# Designing a minibinder for a short chain alcohol dehydrogenase

Our target is a short chain alcohol dehydrogenase from asterids.

Target sequence: MAEVTQKLKGKVAIVTGGASGIGEATARLFAQHGARAVVIADIQDGKGRAVAVSIPSQICSYVQCDVSDENQVKAMVDWTVQKYGQLDIMFSNAGVVGPLAHPPLR

Starting binder: MIKIDSTLEEYRDDDGEIPYLEDYVTIYDDDTGYENPTSLVVFINSSKEYRKNVRKAKKEMKELKKMLKKEFKKYLKKEQ

The structures we discuss are computed, and every effect on binding is judged from those models rather than measured.

## S39M+V42R+L64M+F72V

We begin with S39M+V42R+L64M+F72V. On the binder's third strand, S39 pairs its backbone with target S92, and V42 grazes target D88. On the binder's helix, L64 rests against target L8, F30 and I89, and F72 against I22 and F91.

The predicted effect on binding, judged against the starting design, is a large reduction. No reliable pose emerges, so we have no new contacts to inspect. Disturbing two hydrophobic anchors at once may be too much. The start remains our working design.

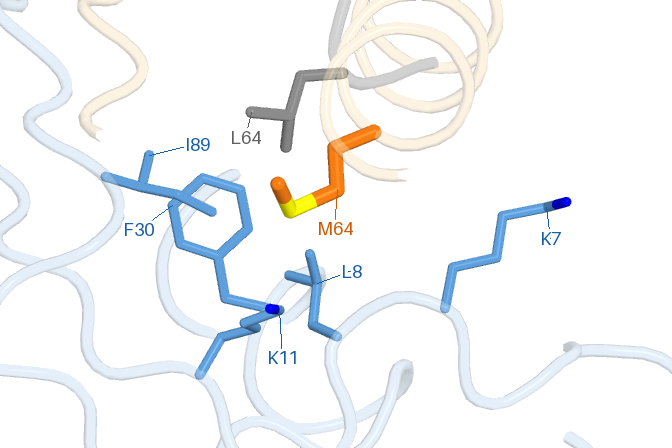
L64M near target L8, F30 and I89, with the old side chain gray, the new one orange and target residues blue. Only one of the repeated predictions is pictured each time, with dashes for its possible hydrogen bonds; a bond that most other predictions lack is treated as absent in the text.

## V41F+E60N+L64R

Binder V41 lies against target M90 and pairs with its backbone. In the helix, E60 forms a salt bridge with target K11, and L64 occupies the patch around target F30.

With V41F+E60N+L64R, predicted binding comes out much weaker than for the working design. Again the model cannot place the binder with confidence. Putting arginine's charge into a hydrophobic patch is a plausible cause, though the salt bridge is sacrificed too.

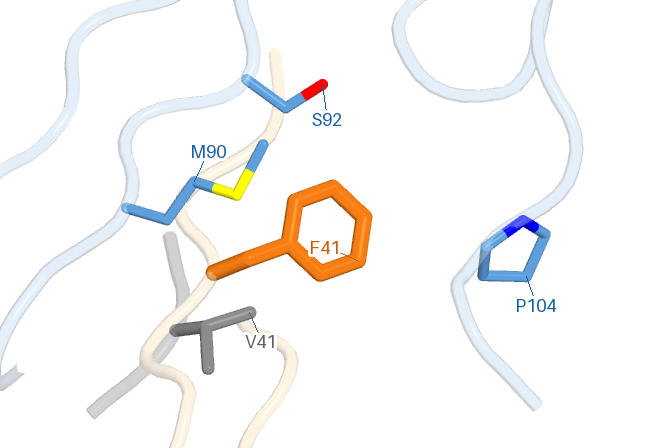
V41F beside target M90, S92 and P104.

## D5T+G16N+T38V+E60M

Binder D5 and G16 make no lasting contact with the target. T38, on the pairing strand, touches target F91, and E60 has its salt bridge to K11.

D5T+G16N+T38V+E60M yields a binder expected to grip the target more firmly than the working design. The pose shifts, with V38 still on target F91 and M60 against L8 and K11, while T5 and N16 stay uninvolved. Replacing a hydroxyl and a charge with nonpolar groups plausibly suits this greasy surface, though we cannot separate the contributions. This becomes the working design.

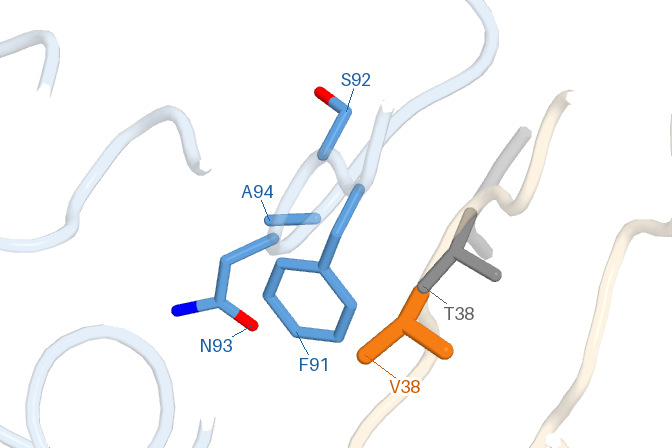
T38V with target F91, S92, N93 and A94.

## M60Y+L68F+F72H

All of these mutations lie in the binder's helix, where M60 touches target L8 and K11, L68 touches T26 and F91, and F72 touches I22.

In the prediction, the M60Y+L68F+F72H mutant binds worse. Y60 hydrogen-bonds to the backbone of target K7, F68 reaches I22 and F91, and H72 keeps I22. But binder L64 loses target L8 and F30, and P37 loses its backbone bond to A94. The added rings may keep the helix from seating properly.

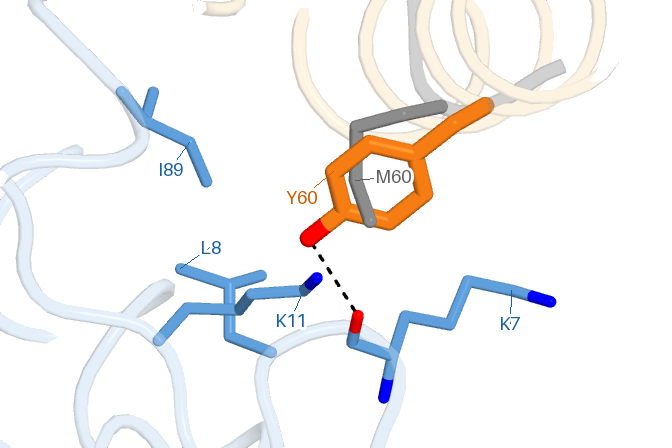
M60Y among target K7, L8, K11 and I89.

## E35L+L64I+M67N

Binder E35, early in the pairing strand, has no steady partner. L64 touches target L8, F30 and I89, while M67 touches L8, L29 and H33.

The computed effect of E35L+L64I+M67N on binding is an improvement. In a shifted pose, L35 pairs its backbone with target V97 and leans on V97 and L100. Binder G33 now bonds to the backbone of target L100, and Y34 meets V96 and G98. The helix actually gives up contacts, with I64 keeping only target F30 and N67 only L29, so the longer grip on the target's loop is the likelier explanation. We carry all three mutations forward.

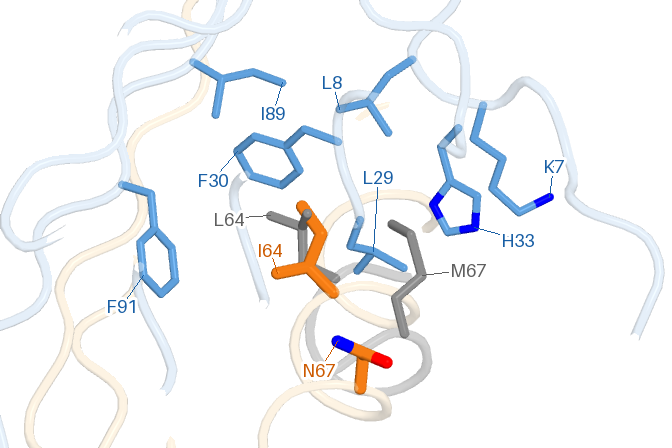
M67N and L64I facing target L8, L29, F30 and H33.

## I27W+L35V+N67I+F72I

Binder I27, on the second strand, only brushes target I22. L35 holds target V97 and L100, N67 touches L29, and F72 covers I22 and V96.

With I27W+L35V+N67I+F72I, modelled binding comes out far weaker than for the working design. W27 finds no partner, although I67 adds target K7 and H33. V35 loses target L100 and its backbone bond to V97, I72 loses V96, and binder G33 lets go as the pose moves. The smaller side chains at 35 and 72 may leave the loop unsupported.

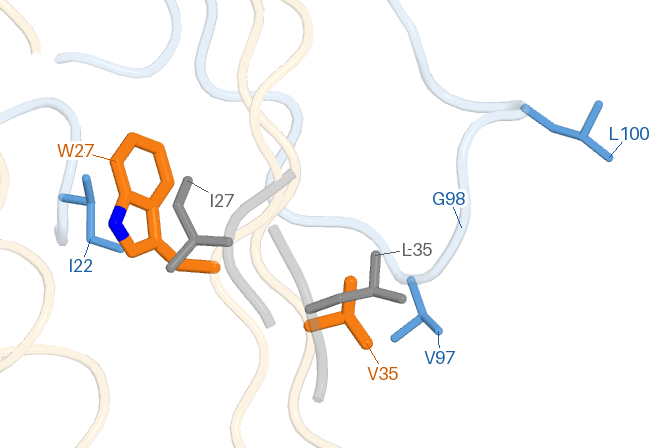
L35V and I27W with target I22, V97, G98 and L100.

## Y34Q+S39N+E79D+Q80A

Binder Y34 lies across target V96, G98 and P99, and S39 pairs with S92. E79 and Q80, at the binder's end, have no steady contacts.

Y34Q+S39N+E79D+Q80A yields a binder predicted to grip less firmly. N39 preserves the pairing and the terminal residues stay free, but Q34 disengages, and binder G33 and L35 lose target L100. This suggests that the tyrosine's broad ring helps hold the loop in place.

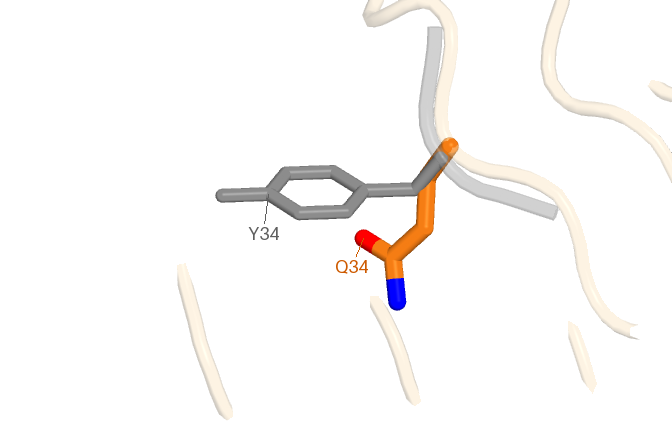
Y34Q, with the old binder laid onto the new pose and no target residue close enough to draw.

## L35E+N36L+V54L+N67L

Binder N36 hydrogen-bonds to target N93 and the backbone of G95, and nestles against I22 and V96. L35 holds target V97 and L100, N67 touches L29, and V54 has no steady partner.

The L35E+N36L+V54L+N67L mutant probably binds worse, according to the model. E35 keeps target V97 but loses L100, and L36 retains only I22. L67 adds target H33, while L54 stays uninvolved. Leucine's side chain cannot form asparagine's hydrogen bonds, which probably accounts for part of the loss.

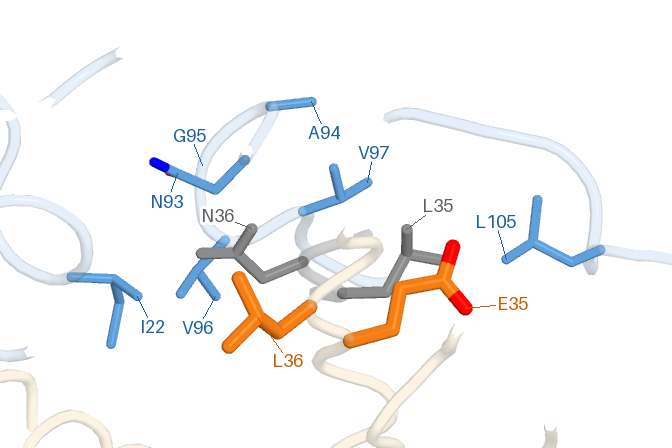
N36L and L35E near target I22, N93, G95 and V97.

## N36K+V38T+M60E

Here binder N36, with its bonds to target N93 and G95, changes alongside two reversions. V38 currently touches target F91, and M60 touches L8 and I89.

The predicted effect of N36K+V38T+M60E is a steep reduction in binding. K36 bonds to the backbone of target N93 but loses G95, T38 keeps F91, and E60 restores the K11 salt bridge. The pose shifts, and binder Y34 leaves the loop. Lysine may be too long for this site, and the salt bridge does not appear to compensate.

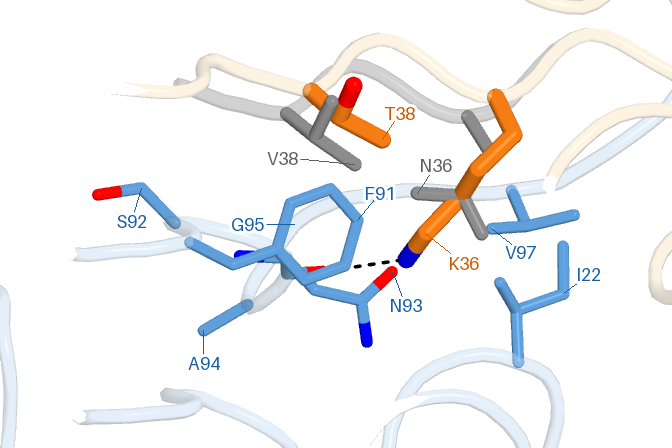
N36K and V38T near target I22, F91, N93 and G95.

## G33M+S39Q+L68W+Q80E

Binder G33 and S39 make backbone bonds to target L100 and S92, respectively. L68 touches target F91, and Q80 is free.

With G33M+S39Q+L68W+Q80E, computed binding comes out much weaker. Q39 keeps its pairing, E80 remains free, and W68 gains target L29 and a hydrogen bond to T26. Yet the pose moves, and binder M33 and Y34 are off the loop. Perhaps the loop needs glycine's flexibility at 33, or perhaps the tryptophan displaces the binder.

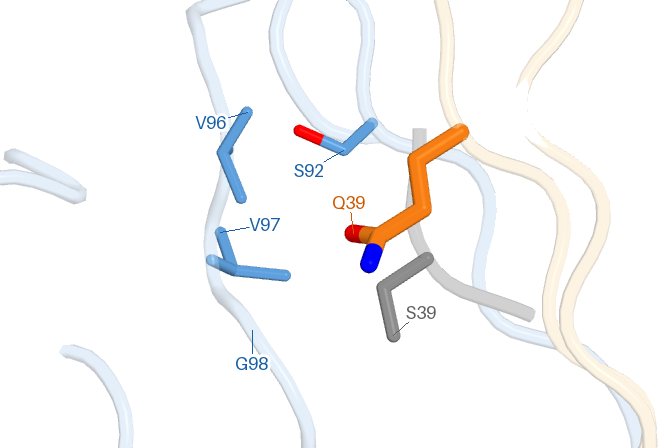
S39Q with target S92, V96, V97 and G98.

## N45Y+S47P+Y75W

Binder N45 and S47 sit in a loop without steady target contacts. Y75, late in the helix, touches target G21 and V96.

N45Y+S47P+Y75W yields a binder expected to grip about as firmly as the working design. Y45 meets target L87 and D88 and bonds to the L87 backbone, P47 stays clear, and W75 keeps only V96. Gains and losses may cancel, or these peripheral contacts may matter little. We keep the working design.

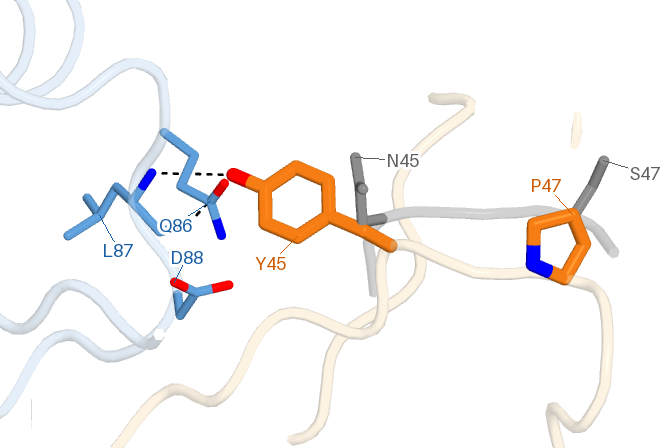
N45Y and S47P beside target Q86, L87 and D88.

## N36K+L40Y+K59M+E79L

Binder N36 bonds to target N93 and G95, and L40 touches F91. Binder K59 sits near the like charge of target K7, while E79 has no partner.

The N36K+L40Y+K59M+E79L mutant is predicted to bind far worse. M59 removes the charge conflict, Y40 keeps target F91, and L79 stays free. K36 bonds to target N93 and A94 instead of N93 and G95, while binder G33 and P37 lose their backbone bonds. Again, lysine seems to distort the pairing around it.

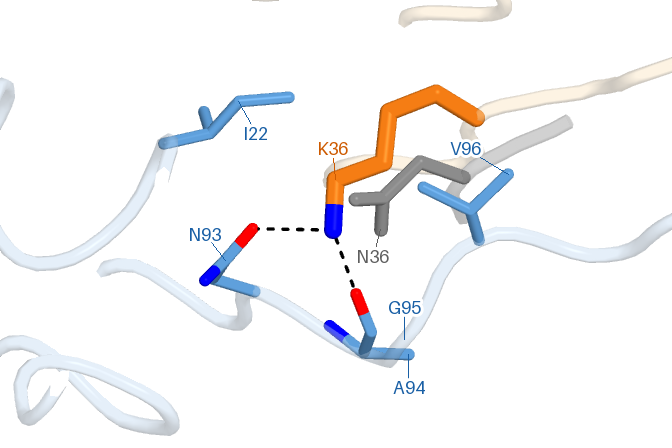
N36K among target I22, N93, A94, G95 and V96.

## E63L+I64T+L68F+F72Y

Along the binder's helix, E63 touches target K7, I64 touches F30, L68 touches F91, and F72 touches I22 and V96.

The modelled effect of E63L+I64T+L68F+F72Y is a large reduction in binding. L63 moves to target H33, T64 keeps F30, F68 adds I22, and Y72 loses V96. The pose shifts, and binder G33, Y34 and L35 all lose loop contacts. Helix packing may therefore govern how the strand sits, and threonine brings a hydroxyl to a nonpolar patch.

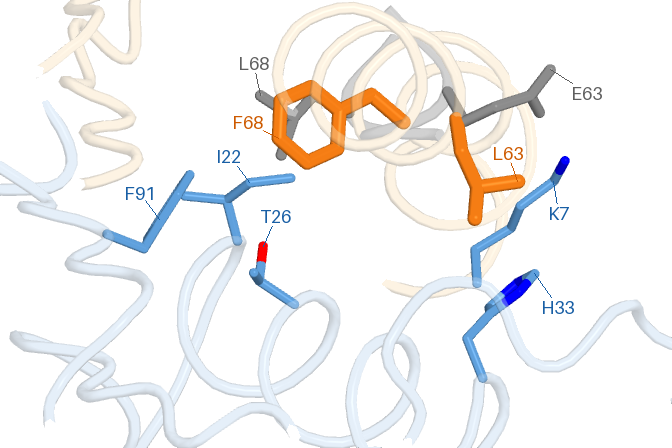
L68F and E63L with target K7, I22, H33 and F91.

## N36E+P37G+K59P+L68M

Next to binder N36 and its hydrogen bonds, P37 touches and pairs with target A94. K59 lies near target K7, and L68 touches F91.

With N36E+P37G+K59P+L68M, predicted binding comes out far weaker. E36 keeps only target I22, and G37 pairs with G95 instead. P59 has no partner, M68 retains target F91, and binder G33 and Y34 lose loop contacts. Glycine probably loosens the strand, and proline may strain the helix.

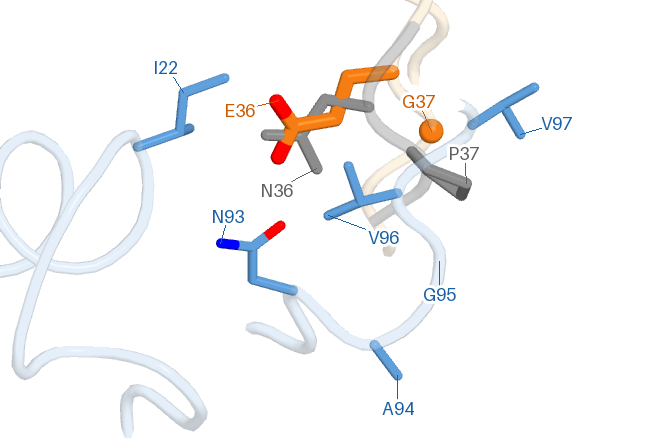
N36E and P37G along target N93, A94, G95 and V96.

## V42K+E63Y+N67I

Binder V42 skims target D88 and I89, E63 touches K7, and N67 touches L29.

V42K+E63Y+N67I yields a binder that, in the model, grips much less firmly. K42 lands near the positive charge of target K11. Y63 and I67 both reach target H33, but the pose shifts, and binder G33 and Y34 lose loop contacts. Repulsion may contribute, and extra helix contacts may draw the binder away from the loop.

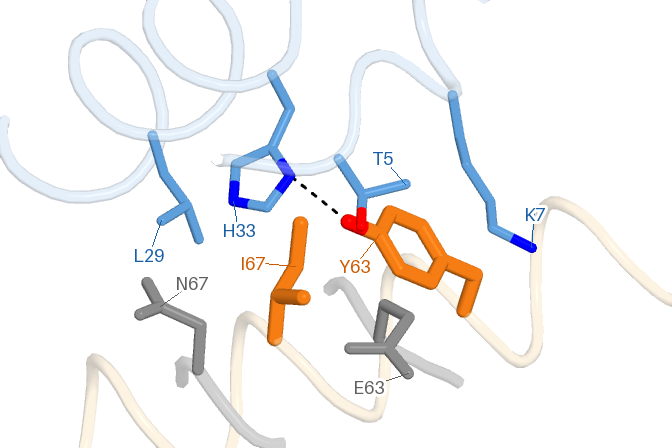
E63Y and N67I near target T5, K7, L29 and H33.

## L35F+S39Q+V41Y

These mutations share the pairing strand, where binder L35 holds target V97 and L100, S39 pairs with S92, and V41 pairs with M90.

The L35F+S39Q+V41Y mutant is predicted to bind about equally well. The backbone bonds at all three positions survive. F35 keeps its partners and adds target G98, while Y41 lies against M90. These sites apparently have room for larger side chains, but the working design stays.

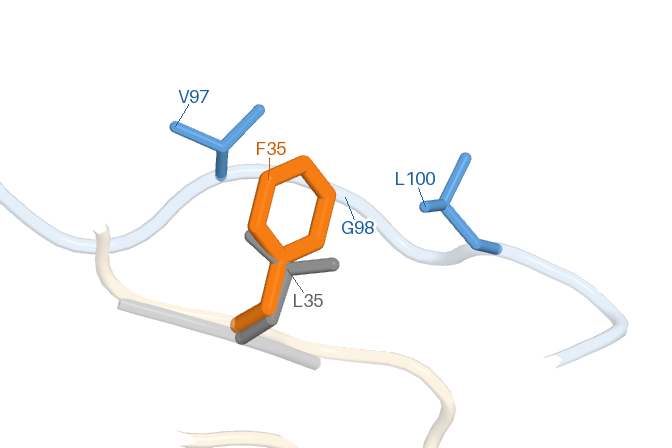
L35F against target V97, G98 and L100.

## L35P+N36H+P37R+Y75W

Binder L35, N36 and P37 together follow the target from N93 to L100, and Y75 touches G21 and V96.

The computed effect of L35P+N36H+P37R+Y75W on binding is a reduction. As the pose shifts, P35 and R37 disengage, H36 keeps target I22 and N93 but loses G95, and W75 moves to I22. Proline lacks the backbone NH used in strand pairing, a likely handicap at 35.

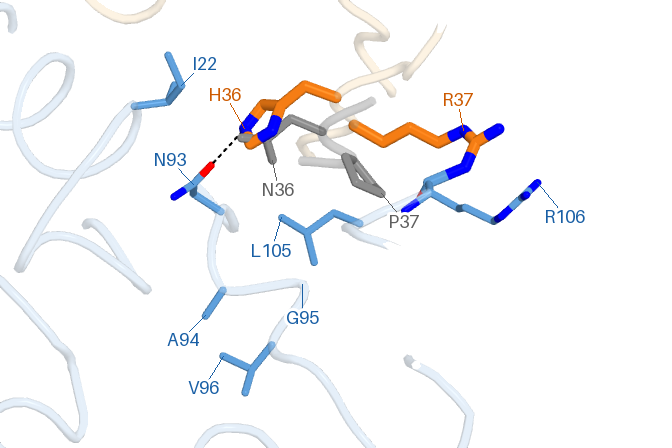
N36H and P37R near target I22, N93, A94 and G95.

## D31N+N36D+Y75W

Binder D31 sits in a loop without a target partner. N36 bonds to target N93 and G95, and Y75 touches G21 and V96.

With D31N+N36D+Y75W, predicted binding comes out far weaker. N31 stays free, W75 keeps target G21, and D36 hardly reaches I22 and N93. The pose moves, and binder G33 and Y34 lose loop contacts. Since Y75W appeared in a neutral mutant, suspicion falls on aspartate, which has asparagine's shape but adds a charge and cannot donate its side-chain hydrogen bonds.

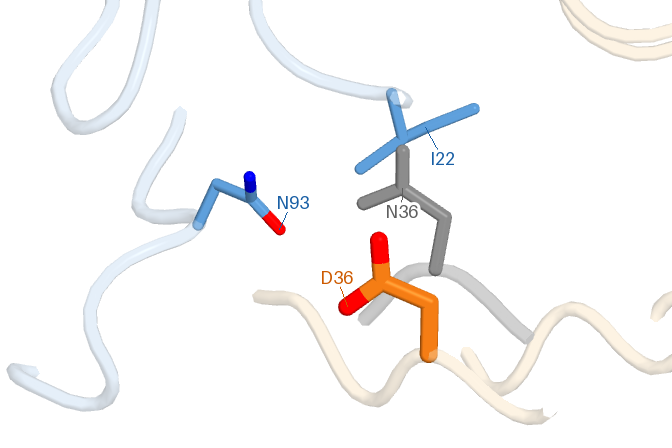
N36D near target I22 and N93, with the old binder laid onto the new pose.

## What this target wants

The best design carries D5T+G16N+E35L+T38V+E60M+L64I+M67N. It is predicted to bind far better than the start, with a confidently modelled interface.

Final binder: MIKITSTLEEYRDDDNEIPYLEDYVTIYDDDTGYLNPVSLVVFINSSKEYRKNVRKAKKMMKEIKKNLKKEFKKYLKKEQ

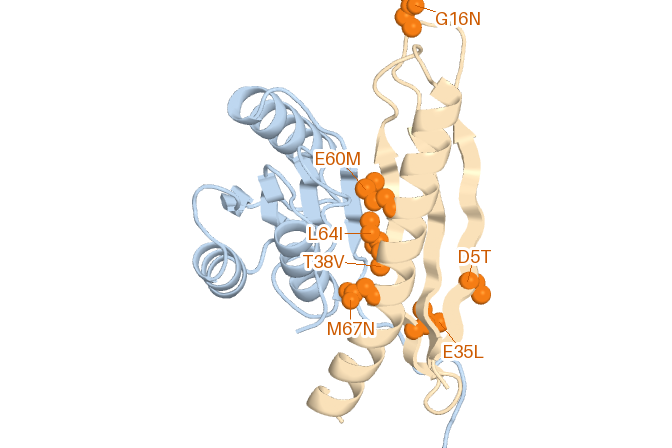
The final complex, with the target pale blue, the binder pale orange and side chains that differ from the start as orange spheres.

The predictions favor a long binder strand, from 33 to 43, paired with the target from L100 back to D88. At the loop end, they favor glycine at 33, tyrosine at 34, leucine or phenylalanine at 35, asparagine at 36 and proline at 37. Every mutant replacing N36 fares worse, although none changes it alone. Binder positions 39 and 41 pair through the backbone and appear more tolerant.

The models also favor a nonpolar core, with binder V38, L40 and L68 on target F91, F43 on L87, M60 on L8 and I89, I64 on F30, and F72 on I22 and V96. They argue against charge at 36, lysine at 42, polar residues at 64, rings at 68 and larger hydrophobic replacements for N67, though each comes with other mutations. Above all, they discourage buying extra helix contacts at the cost of the target's loop from G95 to L100.